Biochemist: What is the target, and where on it is the site?

Structural biologist: It is molybdenum cofactor biosynthesis protein B from Planctomycetota. The site takes in a strand, the loops around it and one side of a helix.

Biochemist: Here is the target sequence, which may be one domain of the protein: MNQPNSDTQCGCPDVDPAQGIRVAVITLSDTRGKAEDRSGDRIVSLLEEAGHSVAKRMILKDDSEPLAKLLRDLAEDDALDAVITTGGTGIAPRDMAVDVIESVLDVTLPGFGEHFRAISIAEIGPKAMLSRATAGRMKSKVIFALPGSTGAVTTGMSQCVLPILRHAVSLASR

And here is the starting design, a 76-residue minibinder: MRREVRLVVFKDVKNFKEEFERRYRIASRIAEALAEELGASKYIILAEAYRDPDGEPRGGKITIYIDDEEIEEIKE

Here is the predicted structure of the unmutated complex.
């Protein structure tokens, strides 16, 4: 069984940085009336700085009710490699994103949440334990669920998602 | 019932990244204004990039979905 690792291959002409990971970004917001999506903007900026592209952006302004259907539709979209969500990862009654996302995953990556929380403890202390950030594979796509704050998105993207994104997508796409 | 409002389809733009972001921000303001006018509490913004066979983004579509159930309830 081959495990292609495109970021360690040398001299392969078809391994091209212009073939960055194609990502859908979903913001789960309970704040009505806001035109701005600072955390979504931050995710987009960090992805593009790393050579990836954002094929779709979505904002859900209520609970995550349509999220499962949207994720299933995205799993069938051959123009996408990965999905990143922001918001809905806490323990409040309205925080349903993680439960919905994990219900559609074929495989969960427990180490992602462990790593995110470990880094977050260094930044904000024990409050980090209240975050249920998670990741996994759904069909041939990788899904990452991050908290909604700009700080959490910056940490999650820089320290957790981006370091493994290309490799995780390569593994999921087999 | 969810209603589709298709706001923006654009093609062959020179500064795709900047135009995509600008149109997304405009769509966000429009979605909020429509939700307020119609008394809707929910909306979704879907922003899609259209790609050439070479994989290069050349345009996009931005769609707003607004929850018709709240609109119908207010009307009654």
């Amino acid at each position: 069984m081959n495990q292609p690792n495109s970021d360690t291959q040398c001299g392969c002409p078809d391994v091209d940085p212009a073939q960055g990971i194609r990502v859908a970004v979903i913001t789960l917001s309970d704040t009505r009336g806001k035109a701005e999506d600072r955390s979504g903007d931050r995710i987009v900026s960090l992805l593009e700085e790393a050579g990836h592209s954002v094929a779709k952006r979505m904002i859900l302004k209520d609970d995550s009710e349509p999220l499962a259907k949207l994720l299933r539709d995205l799993a069938e979209d051959d123009a996408l490699d990965a999905v990143i969500t922001t918001g809905g990862t806490g323990i409040a009654p309205r925080d349903m994103a993680v439960d919905v996302i994990e219900s559609v995953l074929d495989v969960t990556l427990p180490g992602f949440g462990e790593h995110f929380r470990a880094i977050s403890i260094a930044e904000i202390g024990p409050k980090a334990m209240l975050s249920r950030a998670t990741a996994g594979r759904m069909k041939s796509k990788v899904i990452f669920a991050l908290p909604g704050s700009t700080g959490a998105v910056t940490t999650g993207m820089s320290q957790c998602v981006l370091p493994i994104l290309r490799h995780a997508v390569s593994l999921a796409s087999r | 019932m969810r209603r589709e409002v298709r706001l923006v389809v654009f093609k062959d733009v020179k500064n795709f990244k900047e135009e995509f972001e600008r149109r997304y921000r405009i769509a966000s303001r429009i979605a909020e204004a429509l939700a307020e006018e119609l008394g809707a509490s929910k909306y979704i913004i879907l922003a899609e990039a259209y790609r050439d066979p070479d994989g290069e983004p050349r345009g996009g579509k931005i769609t707003i979905y607004i929850d018709d159930e709240e609109i119908e309830e207010i009307k009654e």

What is the evidence, and how does the start look?

Structural biologist: All structures and effects here are computed, not measured, and come from comparing predicted interfaces. The starting design has no reliable placement on the target. Each mutant is judged against the baseline, the best design up to that point.

Biochemist: What does Glu48Asn do, in the binder's second strand?

Structural biologist: Computed binding goes down. The mutation removes a negative charge and shortens the side chain, but neither version docks convincingly, so I can't trace the loss to a contact. The start remains the baseline.

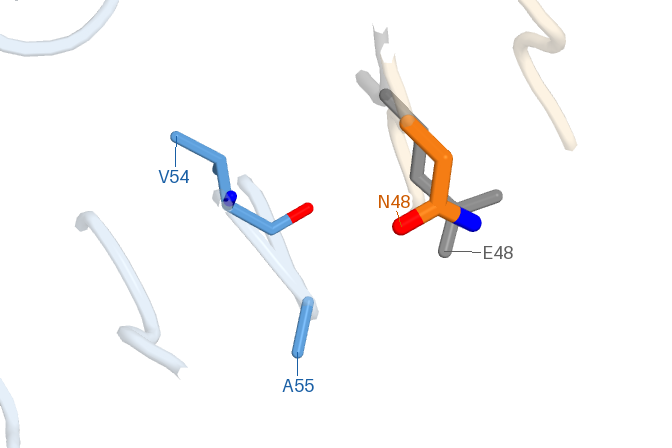
Glu48Asn near target Val54 and Ala55, with the old binder laid onto the new pose, the old side chain gray, the new one orange and target residues blue. Each close-up shows one of several predicted models, with close polar atoms joined by dashes; the discussion ignores those that don't recur across predictions.

Biochemist: And Tyr43His + Leu46Trp, in the same strand?

Structural biologist: That is a poorer predicted binder, so both are dropped. The placement is still uncertain, and I can't separate the smaller, more polar ring at 43 from the added bulk at 46.

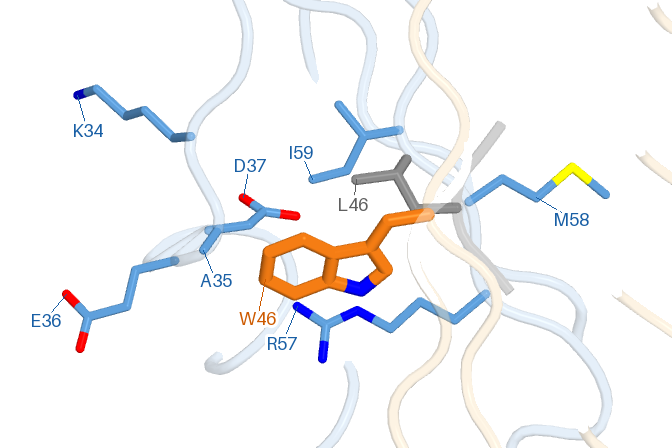
Leu46Trp near target Asp37, Arg57, Met58 and Ile59, with the old binder laid onto the new pose.

Biochemist: How about Ile45Thr?

Structural biologist: It is a predicted loss and isn't kept. Threonine retains the branched shape that suits a strand but is smaller and polar. The lost hydrophobic surface may matter, though there is no trustworthy pose to check that against.

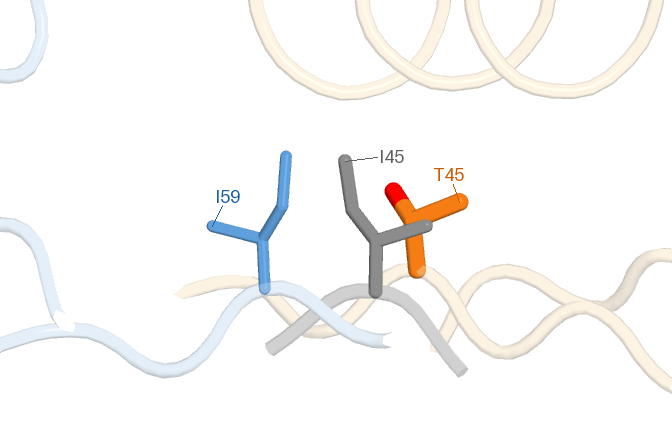
Ile45Thr beside target Ile59.

Biochemist: What about Ser28Val, in the binder's first helix?

Structural biologist: Computed binding goes up, and Val28 enters the baseline. The binder now takes a defined position, with the valine against Ala35 in a target loop. A small hydrocarbon side chain plausibly suits that alanine's methyl group better than a serine hydroxyl does.

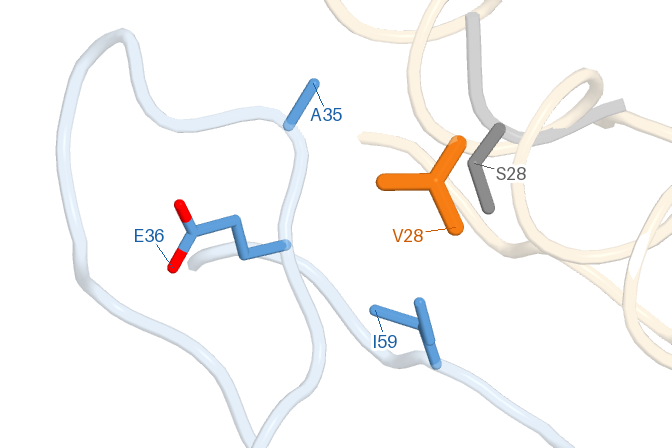
Ser28Val with target Ala35, Glu36 and Ile59.

Biochemist: What happens with Glu21Gln, in the same helix?

Structural biologist: It is predicted to stabilize the complex and is carried forward. The binder's Glu21 sits close to the target's Glu48, negative beside negative. Glutamine has the same reach without the charge, and it rests on target Val44 and hydrogen-bonds to target Arg57. Relief of repulsion is a likely reason. Elsewhere, binder Arg25 gains a salt bridge to target Asp41, while binder Glu32 and Ile44 meet target Gly33 and Pro66, respectively.

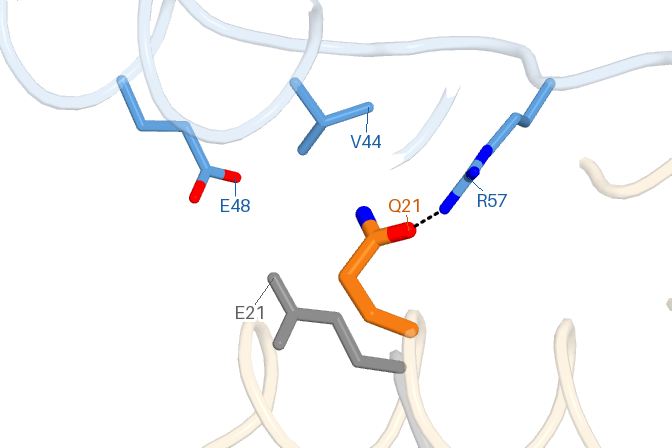
Glu21Gln among target Val44, Glu48 and Arg57.

Biochemist: Back in the second strand, what does Tyr43Glu do?

Structural biologist: That is a large predicted loss, and the tyrosine stays. Binder Tyr43 pairs its backbone with target Lys61 and lies against that residue. With glutamate, the binder no longer has a dependable position at all. I infer that a broad ring supports this pairing as a flexible, charged side chain cannot.

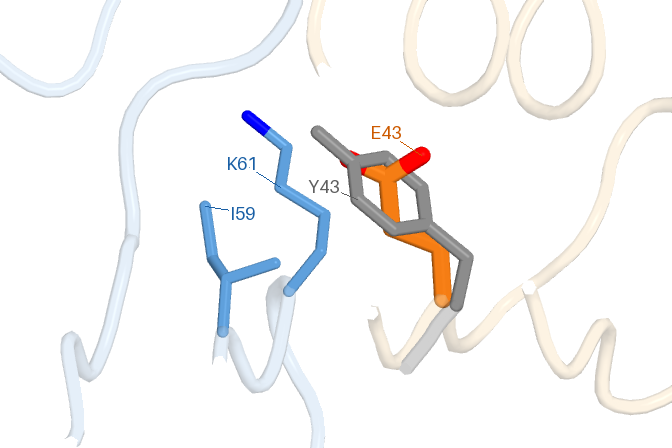
Tyr43Glu near target Ile59 and Lys61, with the mutant laid onto the earlier design's pose.

Biochemist: And Ile45Val?

Structural biologist: This is a better predicted binder and becomes the baseline. Both side chains touch target Ile59, and both residues hydrogen-bond to it backbone to backbone. The differences lie elsewhere: binder Tyr24 gains contact with target Met58, while binder Glu32 leaves target Gly33 and Lys34, and binder Ile44 leaves target Pro66. Trimming one carbon may let the binder settle differently. Valine is also shaped like threonine, so the contrast hints that this position should stay nonpolar, although their baselines differ.

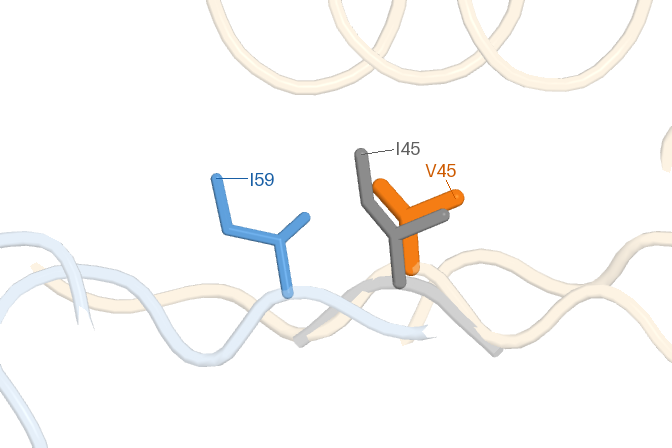
Ile45Val beside target Ile59.

Biochemist: What does Glu37Val do, further along the binder's helix?

Structural biologist: Computed binding is essentially unchanged. Neither side chain makes a lasting contact with the target, so trading charge for hydrocarbon has little to act on. The baseline keeps Glu37.

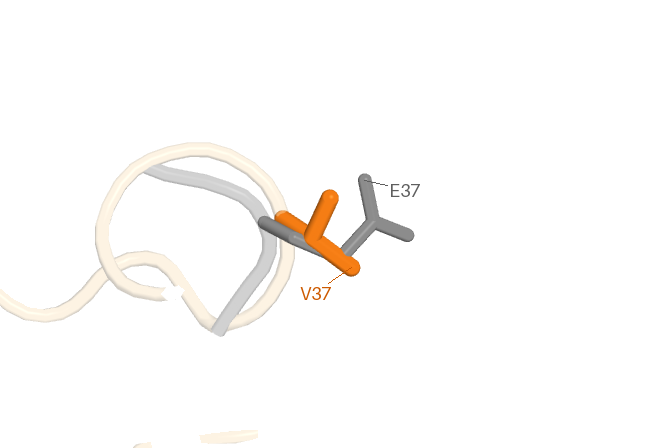
Glu37Val, with no target residue close enough to be drawn.

Biochemist: How does Tyr43Glu fare now that Val45 is present?

Structural biologist: It is predicted to be severely damaging and is again discarded. This time the pose is defined. The glutamate keeps the backbone pairing and contact with target Lys61, and even adds a salt bridge to it. The contacts alone therefore don't explain the loss. Perhaps an exposed charge pair, competing with water, is a poor substitute for a ring lying along the lysine's hydrocarbon stem.

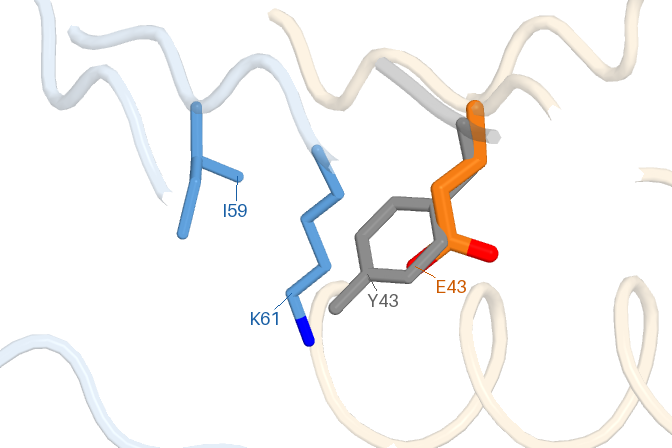
Tyr43Glu with target Ile59 and Lys61.

Biochemist: And Tyr43Phe?

Structural biologist: It is predicted to be tolerated, with no real change, so Tyr43 stays. Phenylalanine preserves the backbone pairing and sits against target Lys61 too. Together with the glutamate results, that suggests the six-membered ring matters and the hydroxyl adds little.

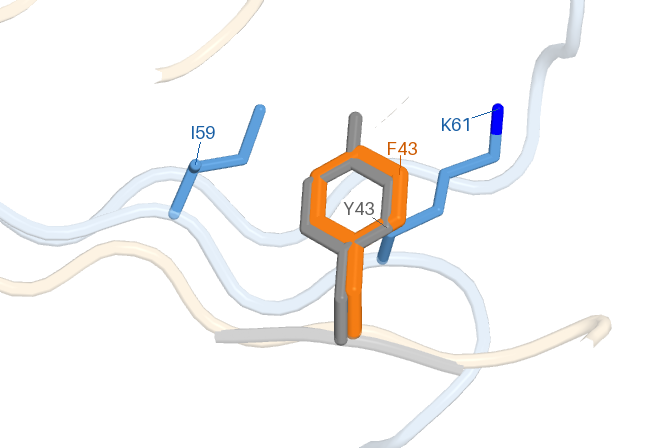
Tyr43Phe with target Ile59 and Lys61.

Biochemist: What about Lys17Arg + Ile44Phe, one in the helix and one in the strand?

Structural biologist: The pair is predicted to be advantageous, and both join the baseline. Binder Arg17 lies against target Glu48, as the lysine does. Binder Ile44 touches only target Leu60, whereas phenylalanine spreads across target Met58, Leu60 and Glu65, a largely hydrophobic patch suited to a ring. Binder Arg2 also gains a hydrogen bond to the backbone of target Ser64 and a salt bridge to target Glu65. Binder Glu32 returns to target Gly33, and binder Lys42 leaves target Asp63. The ring is a tempting explanation, but the mutations arrive together, so neither can take the credit.

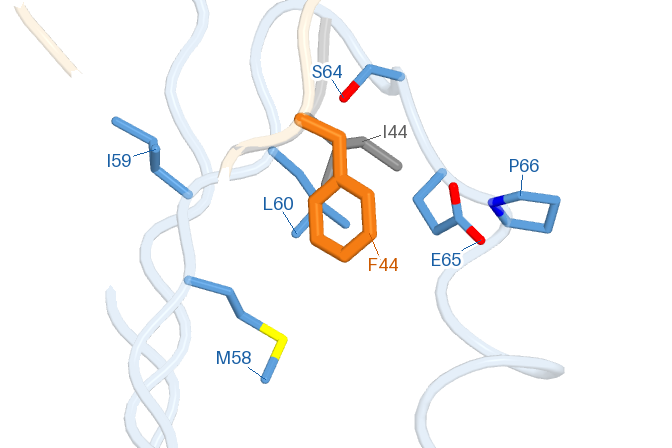
Ile44Phe with target Met58, Leu60, Ser64, Glu65 and Pro66.

Biochemist: What comes of Ala40Asp + Ala47Tyr?

Structural biologist: Computed binding goes down sharply, and neither is kept. Binder Ala40 is in a loop with no persistent target contact, while binder Ala47 pairs its backbone with target Arg57 and fits against it. The mutant loses its defined placement. Tyrosine might crowd the paired strands, or aspartate might disturb the loop; I can't tell which.

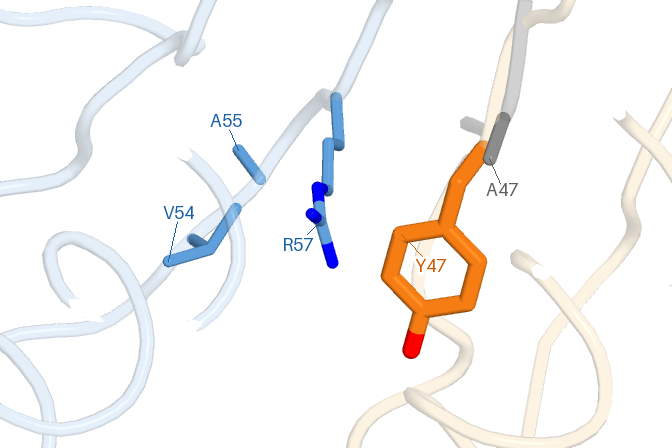
Ala47Tyr near target Val54, Ala55 and Arg57.

Biochemist: And Ala49Gly, further down that strand?

Structural biologist: It is predicted to destabilize the complex, so Ala49 remains. Glycine keeps the backbone hydrogen bond to target Ala55 but loses the alanine's snug contact with it. Farther off, binder Arg2 lets go of target Ser64 and Glu65, and binder Lys42 moves from target Ser64 to Asp63. Losing the methyl group probably costs some fit, and glycine's flexibility may loosen the strand.

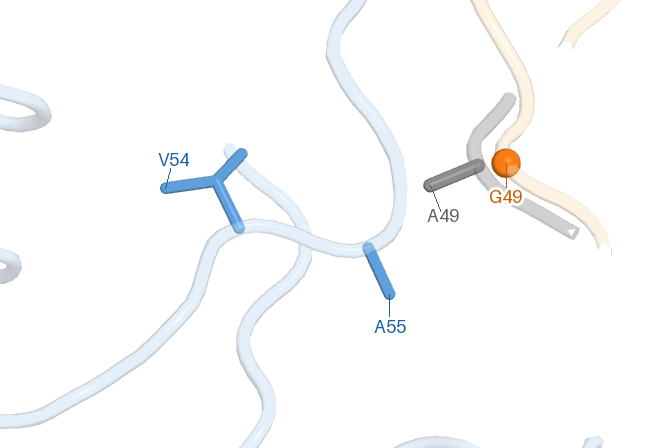
Ala49Gly beside target Val54 and Ala55.

Biochemist: What does Pro53Glu do, in the binder loop that follows?

Structural biologist: It is predicted to be neutral and isn't adopted. Neither residue holds a contact with the target, which may be why a new charge and a freer backbone make so little difference.

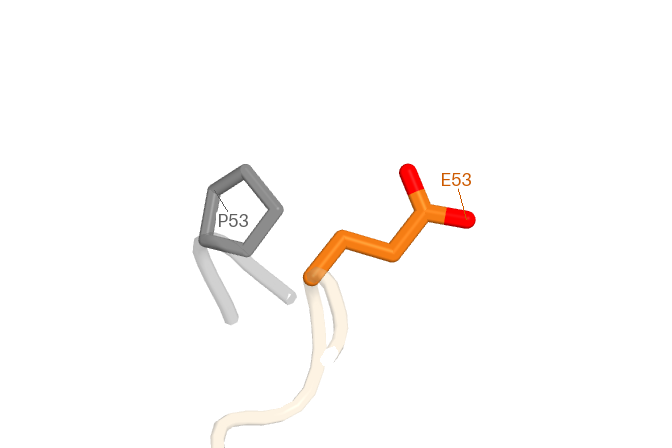
Pro53Glu, with the old binder laid onto the new pose and no target residue close enough to be drawn.

Biochemist: How about Arg17Pro?

Structural biologist: That is a much poorer predicted binder, and Arg17 stays. The arginine lies against target Glu48, which proline only grazes, and the binder shifts position. Hydrogen bonds disappear between binder Gln21 and target Arg57, binder Tyr24 and target Asp37, and binder Arg2 and target Ser64. A new contact from binder Phe20 to target Arg57 doesn't compensate. Proline lacks the reach and charge of lysine or arginine, and it may also distort the helix.

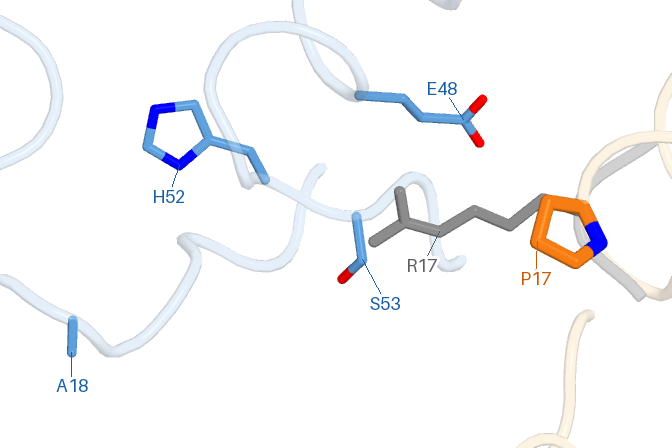
Arg17Pro with target Ala18, Glu48, His52 and Ser53.

Biochemist: What about Ala49Gly + Glu70Asp?

Structural biologist: Computed binding goes down, leaving the baseline as it is. Binder Gly49 again keeps the backbone bond to target Ala55 while losing the close fit. Binder position 70, in a loop, stays out of steady contact either way. Since Ala49Gly alone is a predicted loss, it is the likely cause.

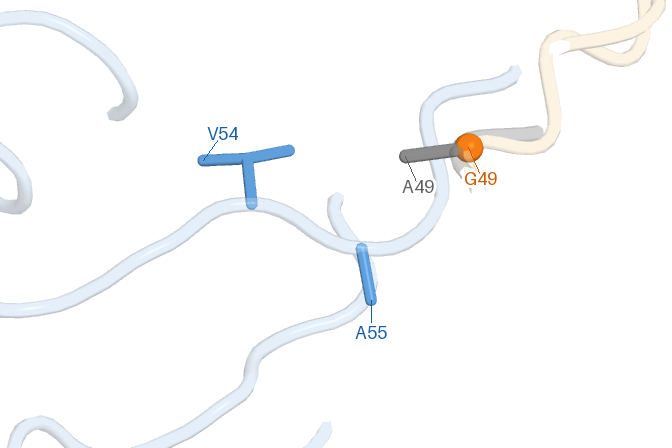
Ala49Gly beside target Val54 and Ala55.

Biochemist: And Phe44Gln?

Structural biologist: It is a predicted loss, so the phenylalanine stays. Glutamine still touches target Leu60 and adds a hydrogen bond to target Asp63, but gives up target Met58 and Glu65. Binder Arg2 and Tyr43 also lose their hydrogen bonds to target Ser64. Covering this patch seems worth more than a new polar bond. That supports the ring here, though it doesn't settle its share of the earlier gain over isoleucine.

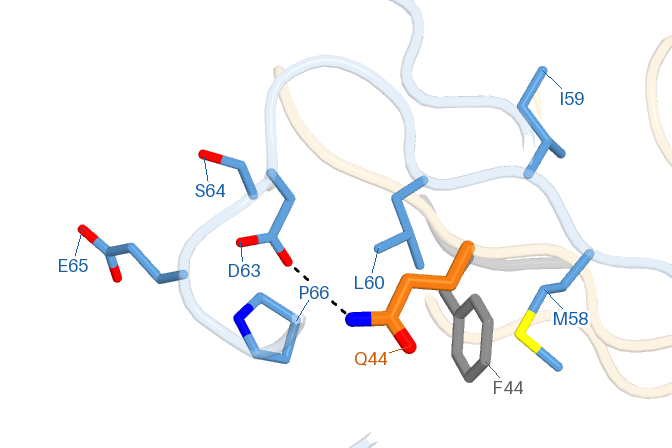
Phe44Gln with target Met58, Leu60, Asp63, Ser64 and Glu65.

Biochemist: Which design is best overall?

Structural biologist: The one carrying Lys17Arg + Glu21Gln + Ser28Val + Ile44Phe + Ile45Val. It is a far better predicted binder than the start, with a confidently modelled interface.

Its sequence is: MRREVRLVVFKDVKNFREEFQRRYRIAVRIAEALAEELGASKYFVLAEAYRDPDGEPRGGKITIYIDDEEIEEIKE

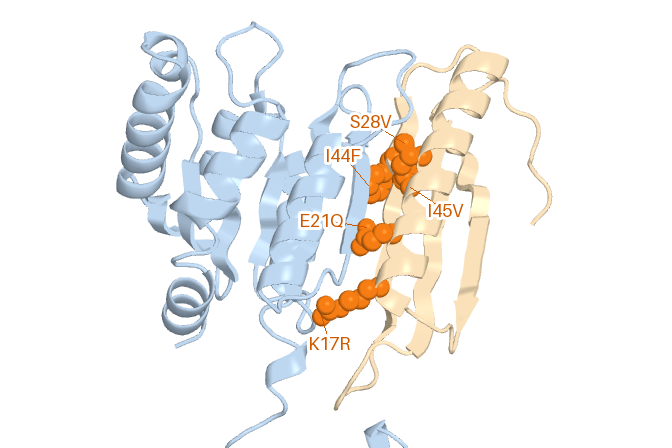
The whole final complex, with the target pale blue, the binder pale orange and the side chains that differ from the start as orange spheres.

Biochemist: So what does this target want from a binder?

Structural biologist: The predictions favor a strand paired with the target's own, with a helix alongside. Binder positions 43, 45, 47 and 49 bond through their backbones to target Lys61, Ile59, Arg57 and Ala55, in that order. The favored side chains are tyrosine or phenylalanine at 43, valine at 45 and alanine at 49, with alanine at 47 on weaker evidence. Between them, binder Phe44 covers target Met58 and Leu60, binder Leu46 touches Met58 too, and binder Glu48 forms a salt bridge with target Lys56.

On the binder's helix, they favor a long, positive side chain at 17 and a neutral amide at 21, both near target Glu48, and a small hydrophobic one at 28 against target Ala35. The modelled interface also uses binder Tyr24 at target Asp37, and salt bridges from binder Arg2, Arg25 and Glu32 to target Glu65, Asp41 and Lys61, though those binder positions are never varied.

The predictions argue against glutamate at binder positions 21 and 43, proline at 17, glycine at 49, glutamine at 44 and, more tentatively, threonine at 45, asparagine at 48 and bulk at 47. Above all, they disfavor giving up an aromatic ring on this strand for a salt bridge or hydrogen bond.